The starting design is a 68-residue minibinder that lays its first helix across a largely hydrophobic, helical face of its target, a cyanobacterial Na+-translocating membrane potential-generating system MpsC domain-containing protein.

Target sequence: MNSSALPTRGQLERTLSQRVQAFYRTQLGHQPSRVQCYIADGKITIVLEDSITKPEQLLMENGQEQLAEKVRSDLDKALHPQLSTMIQEIVGIKVVDIFSDATFDTGRSGTIVVLEEAPQLRESQPKRSREENAGVSDE

Starting binder: DELEEKAYELADLFDIFLRAFGGREDDDEAYERFIRYLRANFTNPELLRLLIREVRERFRRRRRRRRR

The predicted pose of the binder on its target:
Amino acid sequence: MNSSALPTRGQLERTLSQRVQAFYRTQLGHQPSRVQCYIADGKITIVLEDSITKPEQLLMENGQEQLAEKVRSDLDKALHPQLSTMIQEIVGIKVVDIFSDATFDTGRSGTIVVLEEAPQLRESQPKRSREENAGVSDE
Amino acid sequence: DELEEKAYELADLFDIFLRAFGGREDDDEAYERFIRYLRANFTNPELLRLLIREVRERFRRRRRRRRR
Repeated sequence: MNSSALPTRGQLERTLSQRVQAFYRTQLGHQPSRVQCYIADGKITIVLEDSITKPEQLLMENGQEQLAEKVRSDLDKALHPQLSTMIQEIVGIKVVDIFSDATFDTGRSGTIVVLEEAPQLRESQPKRSREENAGVSDE
Repeated sequence: DELEEKAYELADLFDIFLRAFGGREDDDEAYERFIRYLRANFTNPELLRLLIREVRERFRRRRRRRRR
């Protein structure tokens, strides 16, 4: 019935950005001021601005920089399964890897999501997007 | 005072960690894991003591609310 309702890349990126912002608000109790999502081939880049929580900032301000970095790393790893599930629901493609990092100097966080293949899009759909997504991901 | 206020604000980490683990983990296990995490990584002993006290208080309030 609605099989012709493939999104454009821009539509999918906006949906991802809205859902990711809500996800972090719910999970961290702190809403990033801006979320930008970019799809290129089989990868999604997610950039968050103002993503550092108040307790993380307090750790930095009190000389606990290594702990603040570890807290961020551990939180990101703990959130990856839930983020992966949400992204798979939105794009319809299996997530095969996720990487995250943050910078406390500017309050930005970055995540790269690797998909099994490129999402099907209305404007520029790669025909063979299932080619190897990572050269070393074989068993 | 200032140190107690810092501990109060830092204790928000406990709530954040609980949300990040999906919130369906055994609350006692989540609390014990978080306390071990703090002890292993925190270097300021006075602030750590106050932080653990505040986290314990929040955990006790959380247990009372979930019984409802």

Along that helix, binder L10 and L13 meet the patch around target P55, I16 and F17 share target L75, and A20 and F21 lie against target L79 and A78. From the second helix and the loop after it, binder Y37, N41 and F42 gather around target L67. All structures and binding changes here come from a computer model judging predicted interfaces, with nothing measured.

## F17->Y

Q: Binder F17, in the first helix, rests on target V71 and L75. What does adding a hydroxyl with F17->Y do?

A: Predicted binding is weaker, and the model cannot place the mutant with confidence. A polar group probably sits poorly against these hydrocarbon side chains. F17 stays.

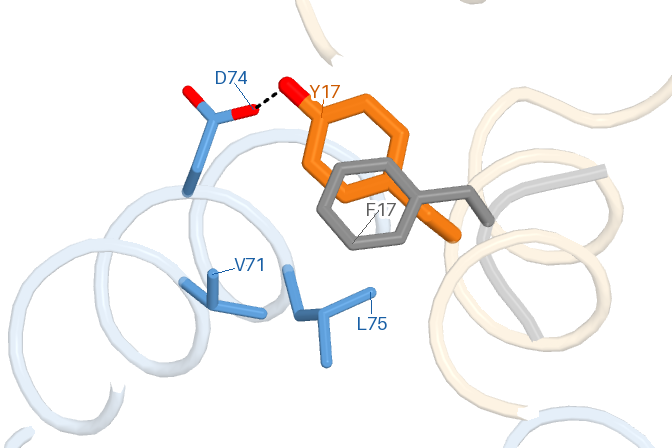
F17->Y near target V71, D74 and L75, with the old side chain gray, the new one orange and target residues blue. The close-ups each come from a single predicted structure, whose polar contacts are dashed; the text follows the consensus of the predictions, so the two can differ.

## F21->Y

Q: One turn along, binder F21 touches target A78. How does F21->Y fare?

A: It outperforms the start by a wide margin in silico and becomes the best design so far. Y21 still lies on A78, while binder F17 gains contact with target D74, A20 reaches target A78, and R19 forms a backbone hydrogen bond with target Q82. The hydroxyl has no evident target partner, so the benefit may come from the helix seating more snugly.

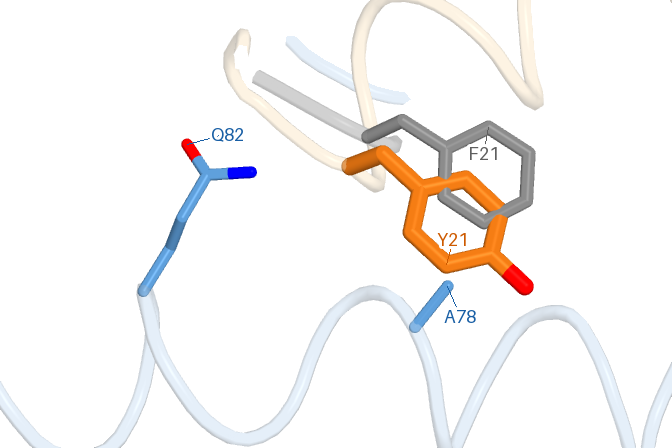
F21->Y beside target A78 and Q82.

## I16->V

Q: Binder I16, midway along the first helix, contacts target L28, T53 and L75. What happens when I16->V trims it by one carbon?

A: The mutant is predicted to bind much worse. V16 keeps L28 and L75 but no longer reaches T53, suggesting that isoleucine's extra length fills useful space.

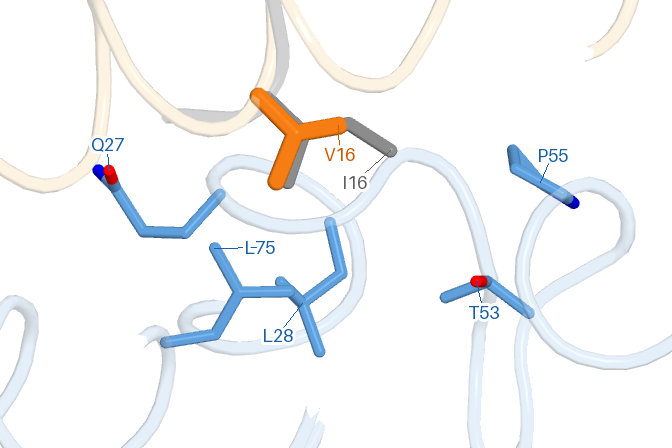
I16->V among target Q27, L28, T53, P55 and L75.

## L10->D

Q: Binder L10, early in the first helix, nestles against target P55, L58 and L59. What follows from L10->D?

A: It comes out far behind in the prediction, with no reliable binding pose. Aspartate would have to shed water to enter this greasy patch, likely with nothing to compensate its charge.

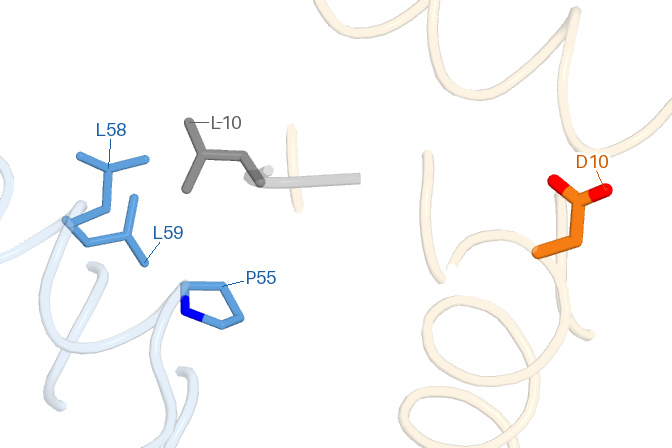
L10->D laid onto the earlier design's pose, with target P55, L58 and L59.

## A20->M

Q: Late in the first helix, binder A20 touches target A78 and L79 and makes a backbone hydrogen bond with Q82. How does the longer side chain of A20->M do?

A: Predicted binding is much weaker. M20 contacts target L75, A78 and L79, but binder I16 loses L75, and F17 loses target V71 and D74. Methionine seems to make room for itself at its neighbours' expense.

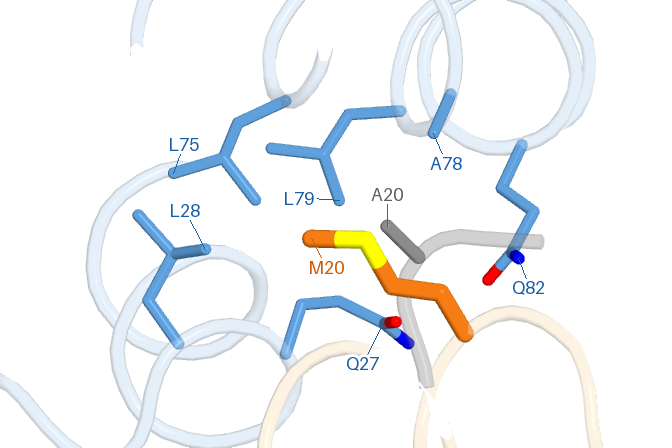
A20->M with target Q27, L28, L75, A78, L79 and Q82.

## A20->G

Q: What about A20->G, which removes the methyl group resting on target A78 and L79?

A: This mutant underperforms badly in silico. The bond to Q82 survives, but the packing on A78 and L79 disappears. Binder K6 also slips off target N62, and F17 off target V71. Alanine apparently fills a small space well, and glycine may loosen the helix too.

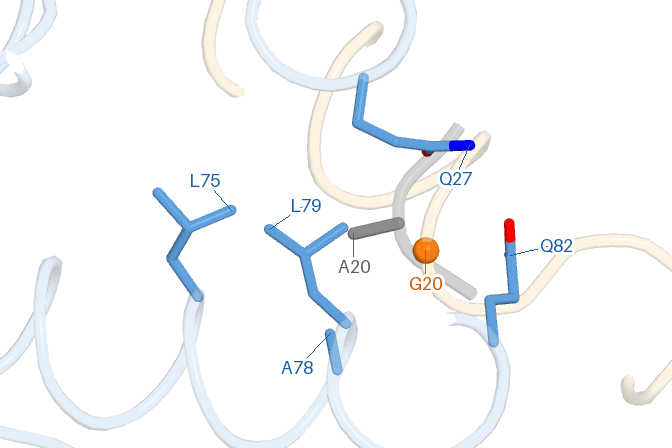
A20->G with target Q27, L75, A78, L79 and Q82.

## L10->I

Q: L10->I moves the branch point of the binder side chain facing target P55, L58 and L59. Does it matter?

A: Predicted binding is about the same, so L10 stays. I10 holds L58 and L59 while letting go of P55. A hydrophobic residue of the same size seems sufficient, even with a different shape.

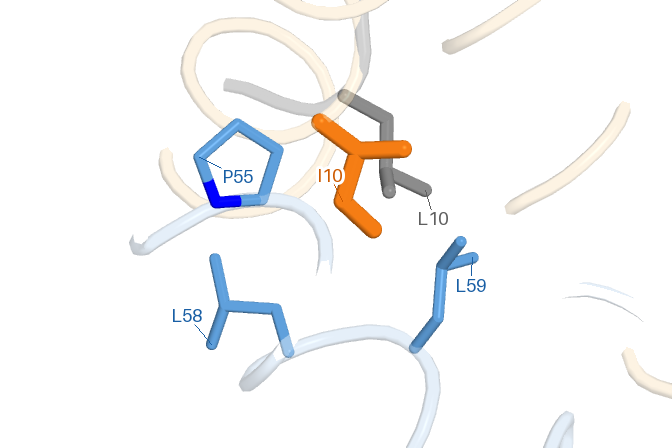
L10->I against target P55, L58 and L59.

## R19->L

Q: Binder R19, in the first helix, hydrogen bonds to the backbone of target Q27 and has a backbone bond with Q82. What does the nonpolar swap R19->L bring?

A: The mutant is expected to be a much weaker binder. L19 leans on target Q27 and L75, and both hydrogen bonds vanish. Binder L13 gains target L59, I16 gains target P55, and Y21 bonds to target D74, but F17 loses target V71, D74 and L75. Arginine's polar tether may hold the helix where F17 can pack.

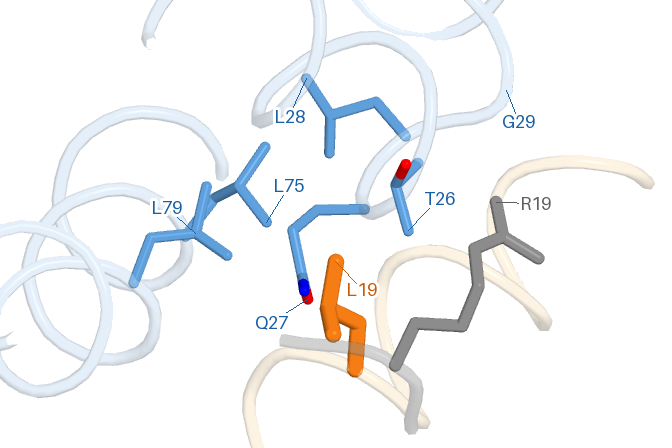
R19->L near target T26, Q27, L28, G29, L75 and L79.

## L13->M

Q: Binder L13, in the first helix, touches only target P55. How does the unbranched side chain of L13->M compare?

A: It is predicted to bind better, and joins Y21 in the best design so far. M13 spans target P55 and V71. Binder D12 and I16 pick up P55, and A20 gains a backbone hydrogen bond with target Q27, although binder Y37 gives up target K70 and V71. Methionine's flexible reach plausibly links neighbouring hydrophobic patches.

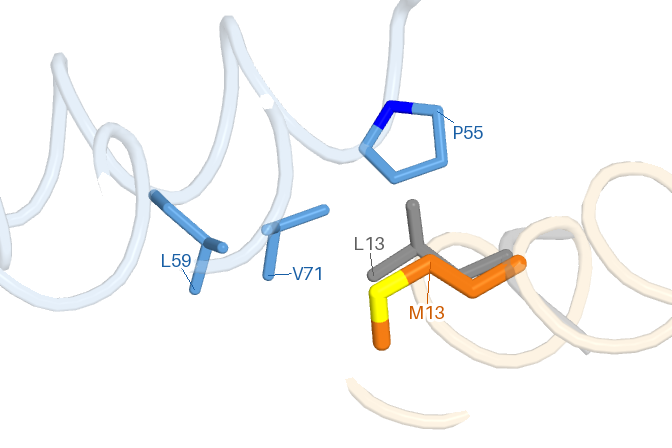
L13->M with target P55, L59 and V71.

## Y37->V

Q: Binder Y37, on the second helix, now lies against target D74 and hydrogen bonds to it. What is the effect of Y37->V?

A: Predicted binding is far weaker, and the docking becomes uncertain. Valine has neither the reach nor the hydroxyl to engage D74, though this swap cannot tell us which matters more.

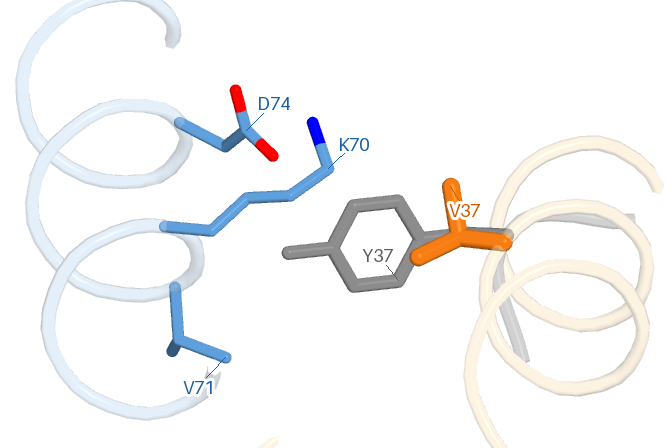
Y37->V laid onto the earlier design's pose, with target K70, V71 and D74.

## F17->Y with M13 and Y21

Q: In the best design so far, binder F17 contacts target V71, D74 and L75. What does F17->Y do in this setting?

A: It comes out far behind in the prediction. Y17 makes no lasting contact with the target, binder I16 loses target P55, and binder R24 loses its hydrogen bond to the backbone of target A78. Even with D74 nearby, this site appears to favor a plain ring.

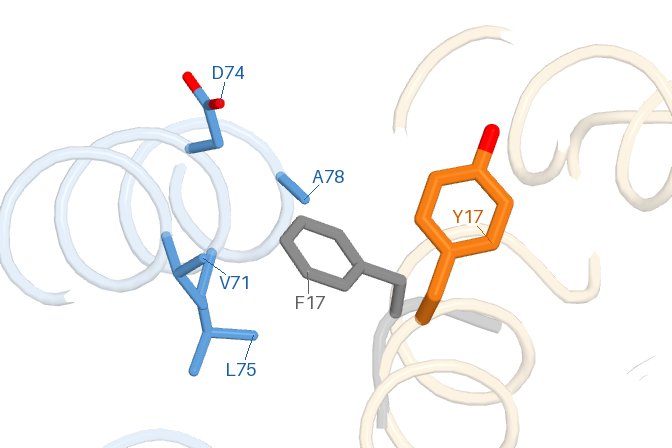
F17->Y near target V71, D74, L75 and A78.

## N41->K

Q: Binder N41, at the end of the second helix, sits against target L67 and K70. How does N41->K turn out?

A: The mutant is predicted to bind far worse, and the model finds no convincing placement for it. A longer, positive side chain may crowd the site and repel target K70.

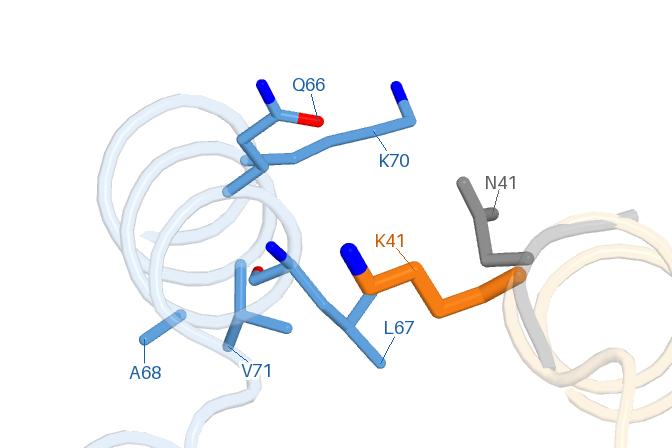
N41->K laid onto the earlier design's pose, with target Q66, L67, A68, K70 and V71.

## D1->G

Q: Binder D1, at the chain's tip, has no persistent contact with the target. What does removing its side chain with D1->G do?

A: Predicted binding is essentially unchanged, and D1 is kept. G1 stays clear of the target too, which likely explains the indifference.

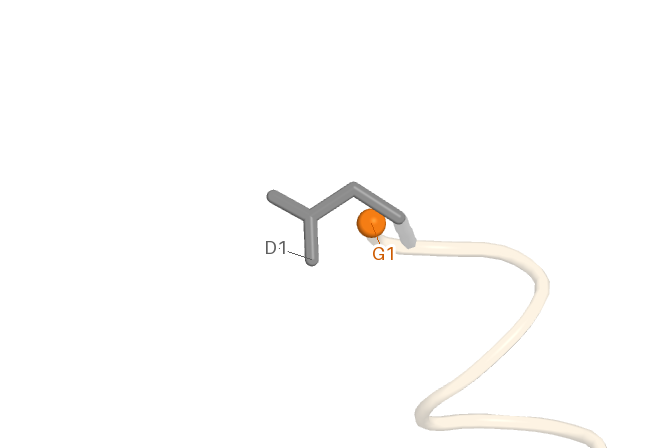
D1->G, with no target residue close enough to draw.

## A20->K

Q: Binder A20 now has backbone hydrogen bonds with target Q27 and Q82, and still touches A78 and L79. What comes of A20->K?

A: It underperforms heavily in silico, and its position on the target is uncertain. Lysine probably brings too much bulk, plus a charge, to a tight nonpolar spot. Together with methionine and glycine, it points to an alanine-sized space.

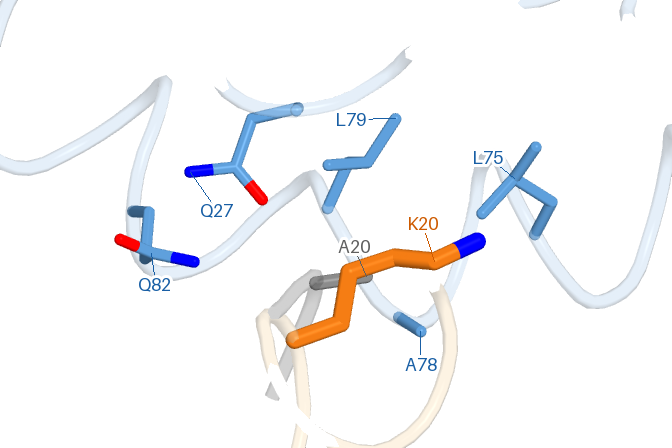
A20->K laid onto the earlier design's pose, with target Q27, L75, A78, L79 and Q82.

## R24->Q

Q: Binder R24, in the loop after the first helix, hydrogen bonds to the backbone of target A78 and rests on P81. How does the shorter, neutral R24->Q perform?

A: It is expected to be a weaker binder. Q24 only grazes P81 and lacks the bond to A78. Arginine's length and hydrogen-donating tip probably let it bridge this gap.

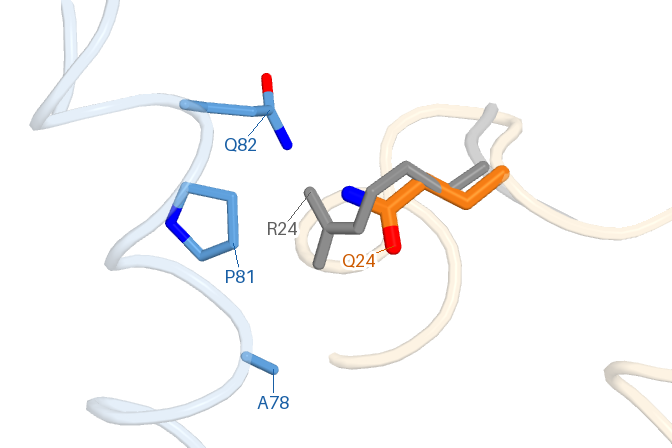
R24->Q near target A78, P81 and Q82.

## L10->Y

Q: L10->Y offers an aromatic ring where the binder's leucine meets target P55, L58 and L59. What is the result?

A: Predicted binding is much weaker, with no dependable pose. Tyrosine is likely too bulky or too polar here. Given the results with aspartate and isoleucine, the patch seems to suit a medium-sized aliphatic side chain.

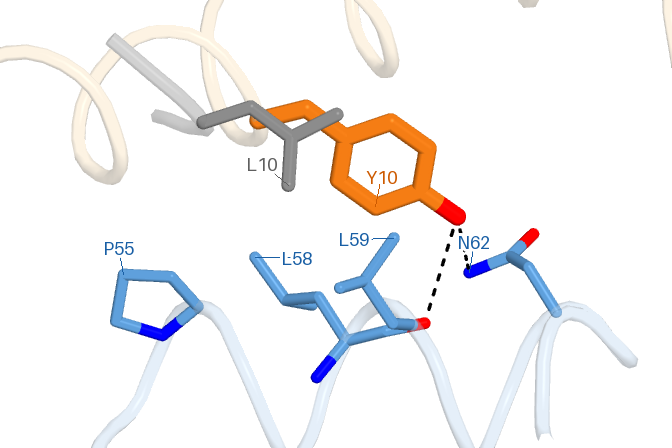
L10->Y with target P55, L58, L59 and N62.

## The overall best design

The best design carries L13->M + F21->Y. It is predicted to bind far better than the start, and its interface is modelled with confidence.

Final binder: DELEEKAYELADMFDIFLRAYGGREDDDEAYERFIRYLRANFTNPELLRLLIREVRERFRRRRRRRRR

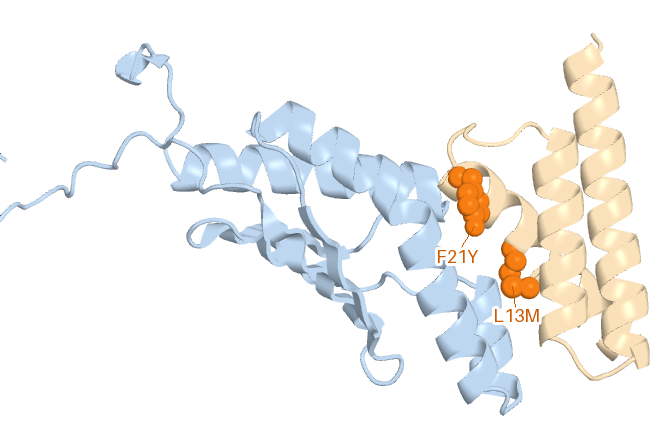
The final complex, with the target pale blue, the binder pale orange and side chains that differ from the start as orange spheres.

## What this target wants

The predictions favor a closely fitted hydrophobic stripe along the binder's first helix. That means leucine or isoleucine at 10 against target L58 and L59, methionine at 13 spanning target P55 and V71, isoleucine at 16 reaching target T53 and L75, and phenylalanine at 17 on target V71 and L75. Alanine suits position 20 against target A78 and L79, with tyrosine preferred to phenylalanine at 21.

Around that stripe, the model favors long side chains that can hydrogen bond: binder R19 to the backbone of target T26 and Q27, R24 to the backbone of target A78, and Y37 to target D74. Compact, neutral N41 suits the spot beside target L67 and K70. Binder K6, D12 and F42 also touch the target, but were not varied.

The predictions argue against charge or a bulky ring at binder position 10, a shorter side chain at 16, a hydroxyl at 17, growing or shrinking 20, and lysine at 41. They also disfavor trading the long polar residues at 19, 24 and 37 for shorter ones.